Substitutions in a minibinder against a NUDIX domain-containing protein

The target was a NUDIX domain-containing protein from Cyanophyceae.

Target sequence: MPKITCGVFLMTKQGIFLVLKKSKNGEYDIPKGQMEEEHNNDELKCALDELKQETGILPNEIELDEDFRYEYNDPDGTKVIFLGWLDEEREIKLSSEHKDYKWKKWNPPHNIRKGWLNSLLEELDKYLN

Starting binder sequence: SEAAEYVKSARENPQFNMAPALVIYRRRLREAGLSAKNARKKFAKLMPKMSDEELEELYREYLEYKKERRAAQ

Here is the predicted structure of the unmutated complex.
Amino acid sequence: MPKITCGVFLMTKQGIFLVLKKSKNGEYDIPKGQMEEEHNNDELKCALDELKQETGILPNEIELDEDFRYEYNDPDGTKVIFLGWLDEEREIKLSSEHKDYKWKKWNPPHNIRKGWLNSLLEELDKYLN
Amino acid sequence: SEAAEYVKSARENPQFNMAPALVIYRRRLREAGLSAKNARKKFAKLMPKMSDEELEELYREYLEYKKERRAAQ
Repeated sequence: MPKITCGVFLMTKQGIFLVLKKSKNGEYDIPKGQMEEEHNNDELKCALDELKQETGILPNEIELDEDFRYEYNDPDGTKVIFLGWLDEEREIKLSSEHKDYKWKKWNPPHNIRKGWLNSLLEELDKYLN
Repeated sequence: SEAAEYVKSARENPQFNMAPALVIYRRRLREAGLSAKNARKKFAKLMPKMSDEELEELYREYLEYKKERRAAQ
């Protein structure tokens, strides 16, 4: 079965969102990680666990948007991304997987990284209008 | 009041600020046995027609919901 990666796109009530920068290759990223056996195929649990691991943000600190689920499929696997609302930007406690982060103003169209991330941003633009 | 300030912000910037009220709107749909699918789109059309008092009540319910959620953790 292809692997599943689950994550959370974080938006604040001030209209700014979180991007991360991978340690390995400097690519832009969001908090996400691969589904493992302990997640029992629960996409949301996986996404929230990875959010905590990669940013230090706890599940009870955000409000998930129940109407938004983004799925991106390719031969190597599937990405499932949820939208999370945070009251305000904050300092991020990065894991070793990421070397930097930035809070960016929501001002579509965005062109941050070809592929799934730009596609996600386009779907969010449609959803938030 | 805090609720009045919320309503002002939600009307000025609904794209980012309707989320607290939307949480409660979804709960009300479910309690009524109705589908919560596309609730954001439905609520975006409803919110401009609601009174300030009605929106303030949603926000007050949201604050109670947050207390319940925090206590359950």

All structures and effects on binding described here were computational predictions, and none was measured.

The first design introduced R26Y into the starting binder, which served as the initial reference, and binding was expected to decrease. In helix 2, R26 had formed salt bridges with target D65 and D67 and rested against E66. The variant could not be placed reliably, plausibly because a neutral ring cannot pair with this acidic stretch as arginine does.

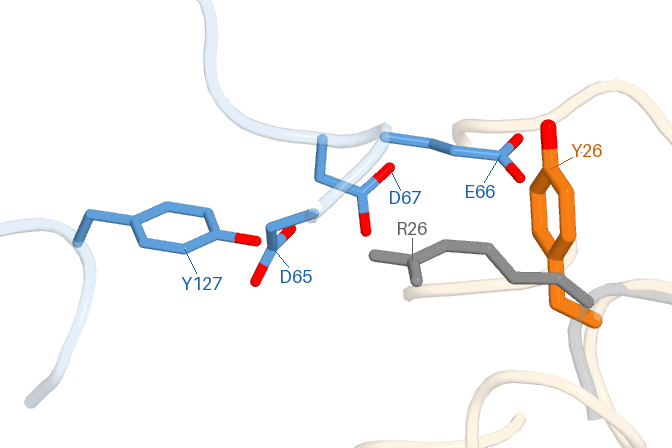
R26Y overlaid on the earlier pose near target D65, E66 and D67, with the old side chain gray, the new one orange and target residues blue. Each close-up shows one of several predicted models, with close polar atoms joined by dashes; some don't hold up in repeat predictions, and the text doesn't count them.

F16Y appeared detrimental to predicted binding. F16, also in helix 2, had nestled among target M11, K13, G15, W85 and W106. Tyrosine adds only a hydroxyl, yet no dependable binding mode emerged, suggesting that this largely nonpolar pocket had little room or tolerance for a polar group.

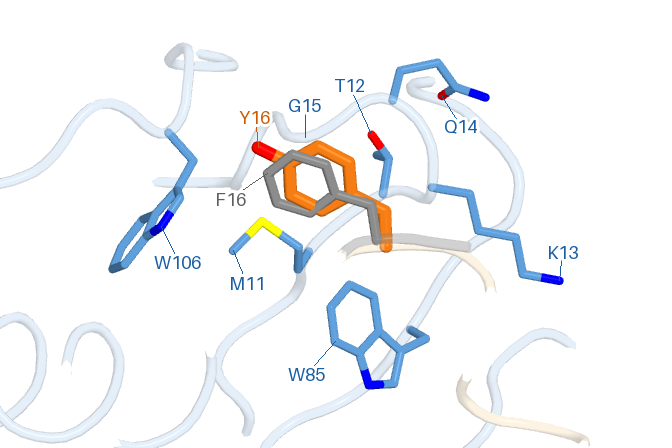
F16Y among target M11, K13, G15, W85 and W106.

R69Q, in helix 4, was predicted to leave the binder about as able to bind, and the reference was kept. R69 had hydrogen-bonded to the backbone of target P59 and I62, lain against N60 and paired with E63, whereas glutamine only grazed E63. New contacts, from binder N17 to target K13 and binder K66 to target E63, may have compensated.

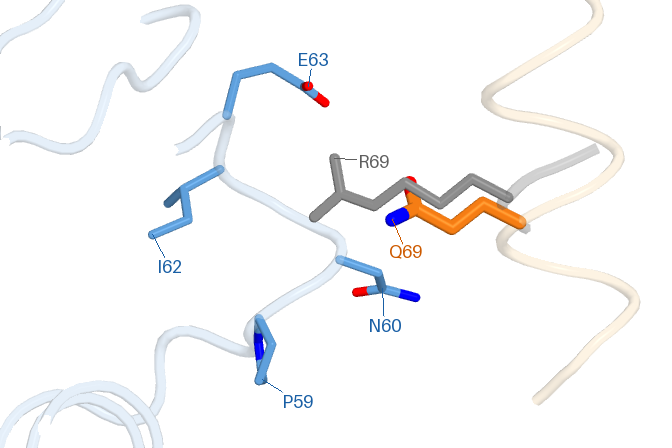
R69Q beside target P59, N60, I62 and E63.

With R26K, modelled engagement of the target was impaired. Lysine kept the positive charge but gave no reliable complex. Since tyrosine had also fallen short, bridging target D65 and D67 probably called for the reach and branched hydrogen-bonding group of arginine.

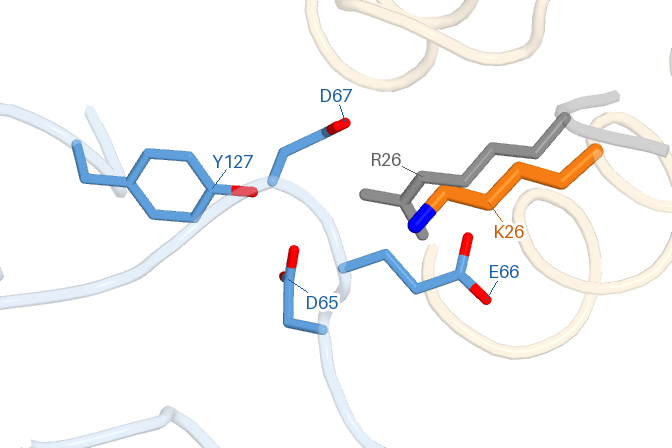
R26K near target D65, E66, D67 and Y127.

Binding was expected to decrease with R40K, in helix 3. R40 had hydrogen-bonded to target D67 through its own backbone and leaned on target Y127. Lysine offers the same backbone, so the variant's uncertain placement pointed to a role for the arginine side chain, perhaps its flat end lying against the aromatic ring.

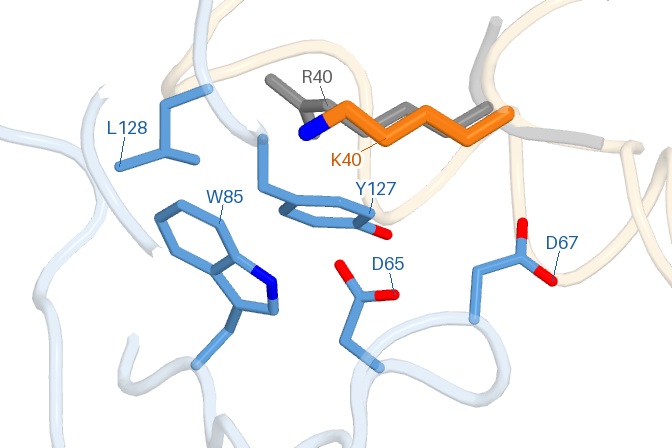
R40K near target D67, Y127 and L128.

R30K+R40K appeared unfavorable to computed binding. R30, in helix 2, had formed a salt bridge with target E66, next to the contact between binder R40 and target D67. No trustworthy arrangement was found, but R40K alone had done the same, so the effect of R30K remained unknown.

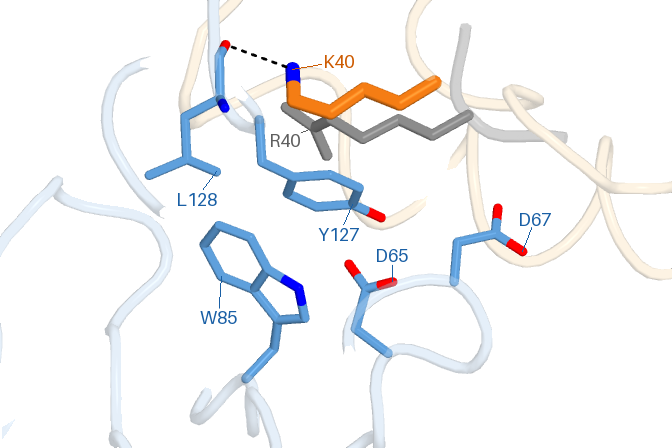
R40K in the double variant, near target D67, Y127 and L128.

N17Q was predicted to leave the binder far better able to bind. N17, in helix 2, had scarcely reached target K13. Glutamine, longer by one methylene, settled against K13 and hydrogen-bonded to its backbone, while binder R40 gained packing and a hydrogen bond with target L128. The extra length probably brought the amide within bonding range. This design became the reference.

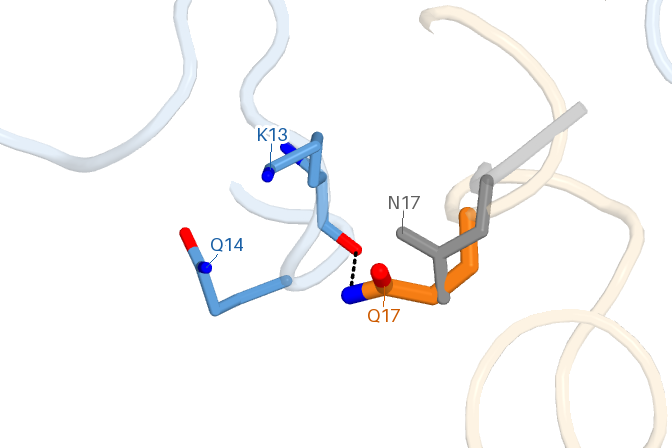
N17Q beside target K13 and Q14.

When the binder took on F16H+K37Y, predicted engagement was severely impaired, and its position on the target became uncertain. K37, in a loop, had only brushed target D67, whereas F16 had filled the pocket lined by target M11, W85 and W106. A smaller, polar histidine there was the likelier cause, in keeping with F16Y, although neither substitution was tested alone.

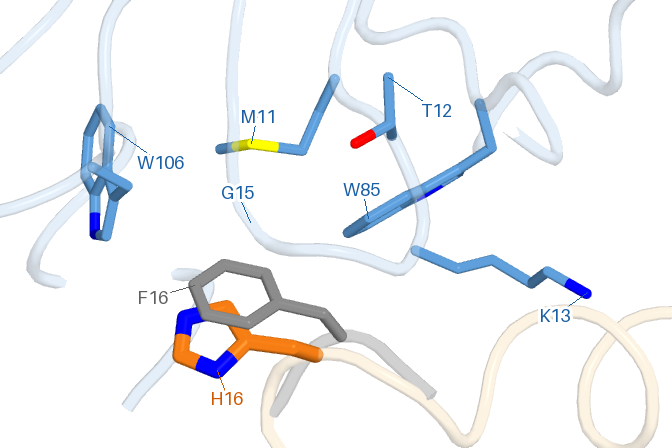
F16H overlaid on the earlier pose among target M11, K13, W85 and W106.

With A36V+A39S, binding was expected to increase. At the start of helix 3, S39 kept the backbone hydrogen bond that alanine had made to target D67 and added another through its hydroxyl. V36, in the preceding loop, only skimmed target E66 and D67, and binder R26 ceased to rest on E66. The added bond was a plausible contributor, but the two effects could not be separated. Both substitutions joined N17Q in the reference.

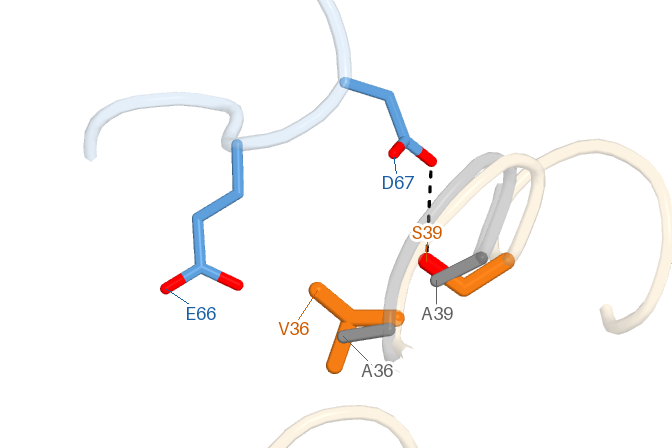
A36V+A39S beside target E66 and D67.

R40F+K66N appeared highly detrimental to predicted binding. R40 had lain against target Y127 and L128 and hydrogen-bonded to D67 and the L128 backbone, while binder K66, in helix 4, had paired with target D87. The variant yielded no credible complex. Phenylalanine has no side-chain donors and asparagine no charge, so either change could have been responsible.

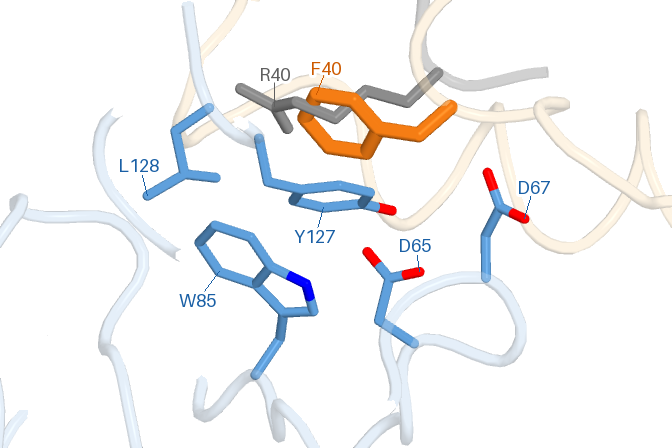
R40F near target D67, Y127 and L128.

Y62F was predicted to leave the binder less able to bind. In the reference, this helix 4 tyrosine touched target D87 and hydrogen-bonded to it. Without the hydroxyl, the ring lay against target E63 instead, and binder K66 lost its packing on D87. The hydroxyl therefore seemed to help hold this helix against the aspartate.

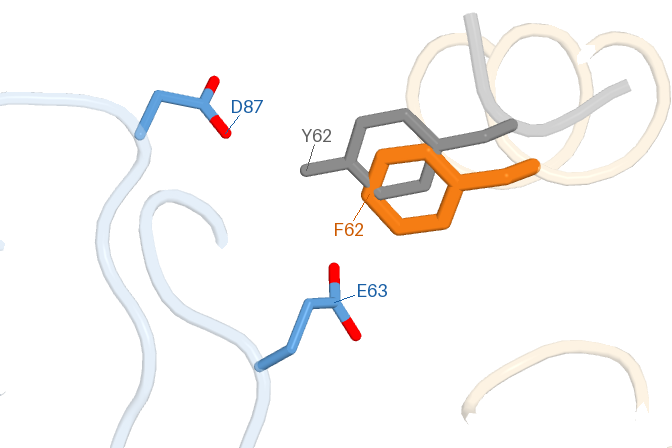
Y62F near target E63 and D87.

With V23K in helix 2, engagement was expected to be impaired. Lysine retained valine's contact with target E63 and added salt bridges to E63 and E66. However, binder R26, S39 and R40 each lost a polar interaction with target D67. The new charge pairs apparently did not repay the disturbance next door.

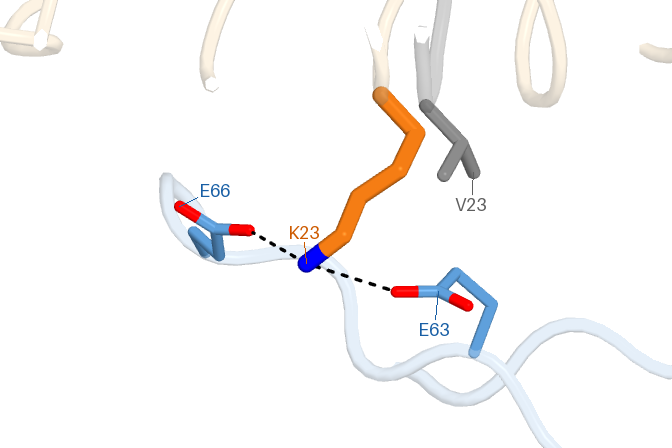
V23K beside target E63 and E66.

Once Y65R was introduced into helix 4, binding was expected to increase. Tyrosine had touched and hydrogen-bonded to target E63; arginine formed a salt bridge with it, and binder R70 came to rest on target E61. Charge pairing from this position may have outweighed the losses, which were the binder's R26 salt bridge and S39 hydroxyl bond to target D67, and its K66 packing on target D87. Y65R was carried into the reference.

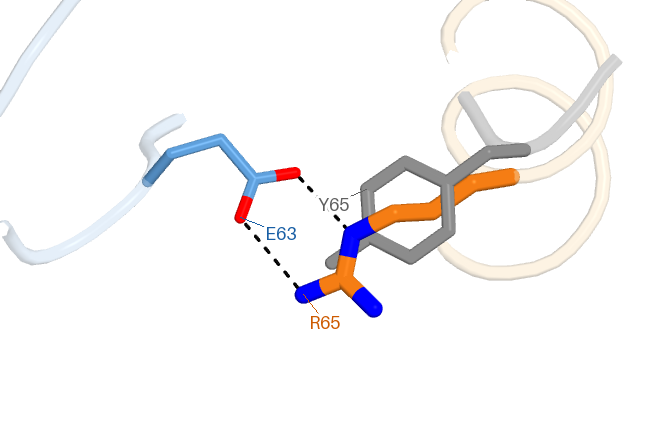
Y65R beside target E63.

A19F+R65E appeared strongly detrimental to modelled binding. In helix 2, F19 kept alanine's contact with target W85 and also reached E63, while binder E65 made no lasting contact. Binder R26 and S39 regained their bonds to target D67, but binder R69 lost those to the backbone of target P59 and I62. Repulsion between glutamate and target E63, crowding by the new ring, or both could explain the result.

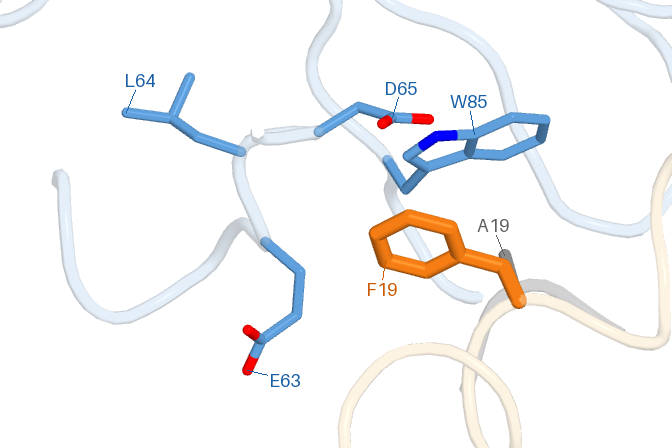
A19F near target E63, L64, D65 and W85.

Q15W+P20Y, both in helix 2, was predicted to leave the binder much less able to bind. Q15 had touched target L128 and hydrogen-bonded to its backbone, and binder P20 had sat at the fringe of target K13 and D87. No convincing placement was obtained. Loss of the amide or the bulk of either aromatic group may have been to blame.

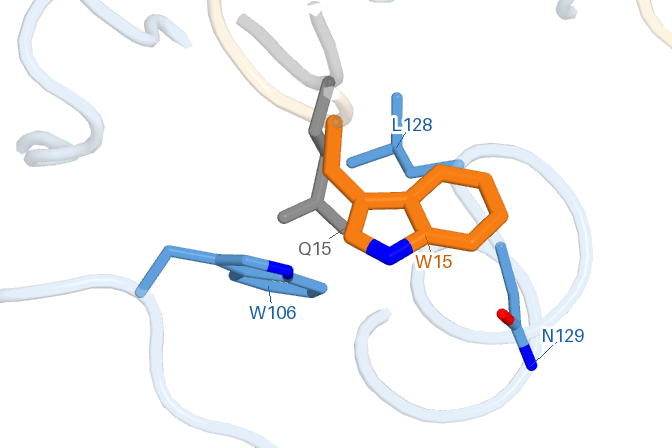
Q15W near target W106, L128 and N129.

When the binder took on V23T+R65W, computed engagement was impaired. Threonine made only faint contact with target E63, where valine had packed, and tryptophan replaced the salt bridge to E63 with simple packing. Binder Y62 switched from target D87 to K13, and binder R69 lost its backbone bond to target N60. New contacts from binder F16 and P20, to target Q14 and K13 respectively, seemingly did not offset these changes.

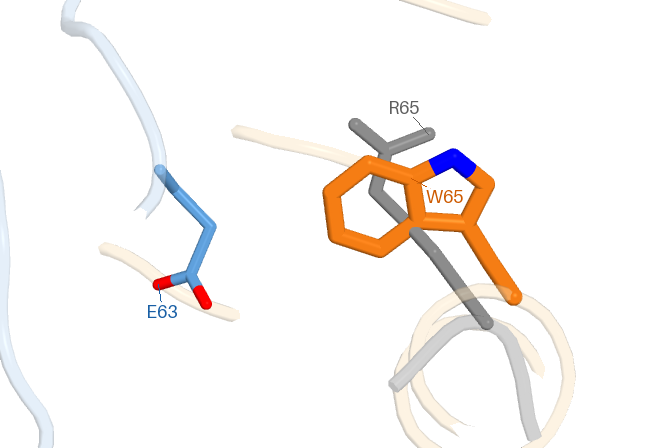
R65W beside target E63.

With R26Y+N38Y, binding was expected to decrease sharply. R26 had paired with target D65 and hydrogen-bonded to Y127, whereas its replacement found no stable partner. In the binder loop, Y38 spread over target D65, E66 and D67 in place of a backbone bond to D67. The bonds from binder S39, R40 and R65 to target D67, Y127 and E63, respectively, also disappeared. R26Y probably contributed, given its earlier result, while the share of N38Y was unresolved.

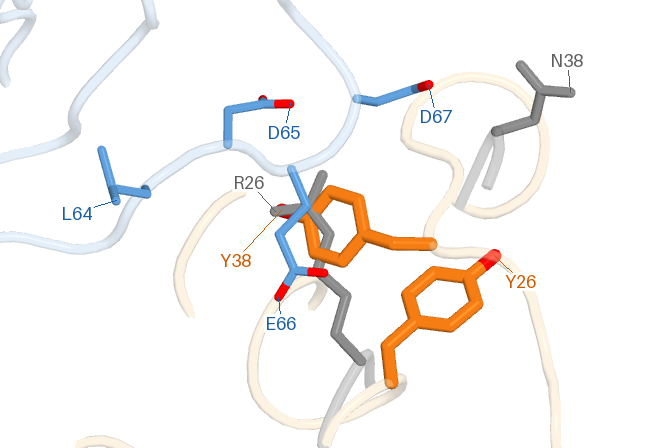
R26Y+N38Y near target D65, E66 and D67, with the old binder overlaid on the new pose.

The best design overall carried N17Q+A36V+A39S+Y65R. It had a confidently modelled interface and was predicted to bind far better than the starting binder.

Final binder sequence: SEAAEYVKSARENPQFQMAPALVIYRRRLREAGLSVKNSRKKFAKLMPKMSDEELEELYREYLERKKERRAAQ

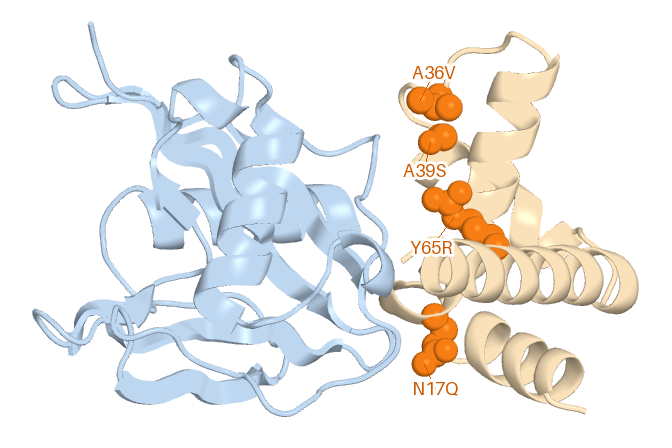
The final complex, with the target pale blue, the binder pale orange and the side chains changed by N17Q+A36V+A39S+Y65R as orange spheres.

Taken together, the predictions favored a nonpolar anchor supported by well-placed polar groups. In binder helix 2, this meant phenylalanine at 16 for the pocket of target M11, W85 and W106, glutamine at 17 to reach the target K13 backbone, and arginine at 26 facing target D65. Further along the binder, they favored arginine at 40 against target Y127 and L128, tyrosine at 62 for target D87, and arginine at 65 for target E63. Valine at 36 and serine at 39 were favored as a pair, while binder R69 was replaceable by glutamine in the starting design despite its many contacts.

The predictions disfavored polar rings at binder position 16, lysine in place of arginine at 26 or 40, and removal of the hydroxyl at 62. Every design that introduced a large aromatic side chain also fared worse, although most carried a second substitution. Positive charge suited this acidic surface only in certain places: lysine at binder position 23 gained salt bridges, yet neighboring bonds were lost and predicted binding fell.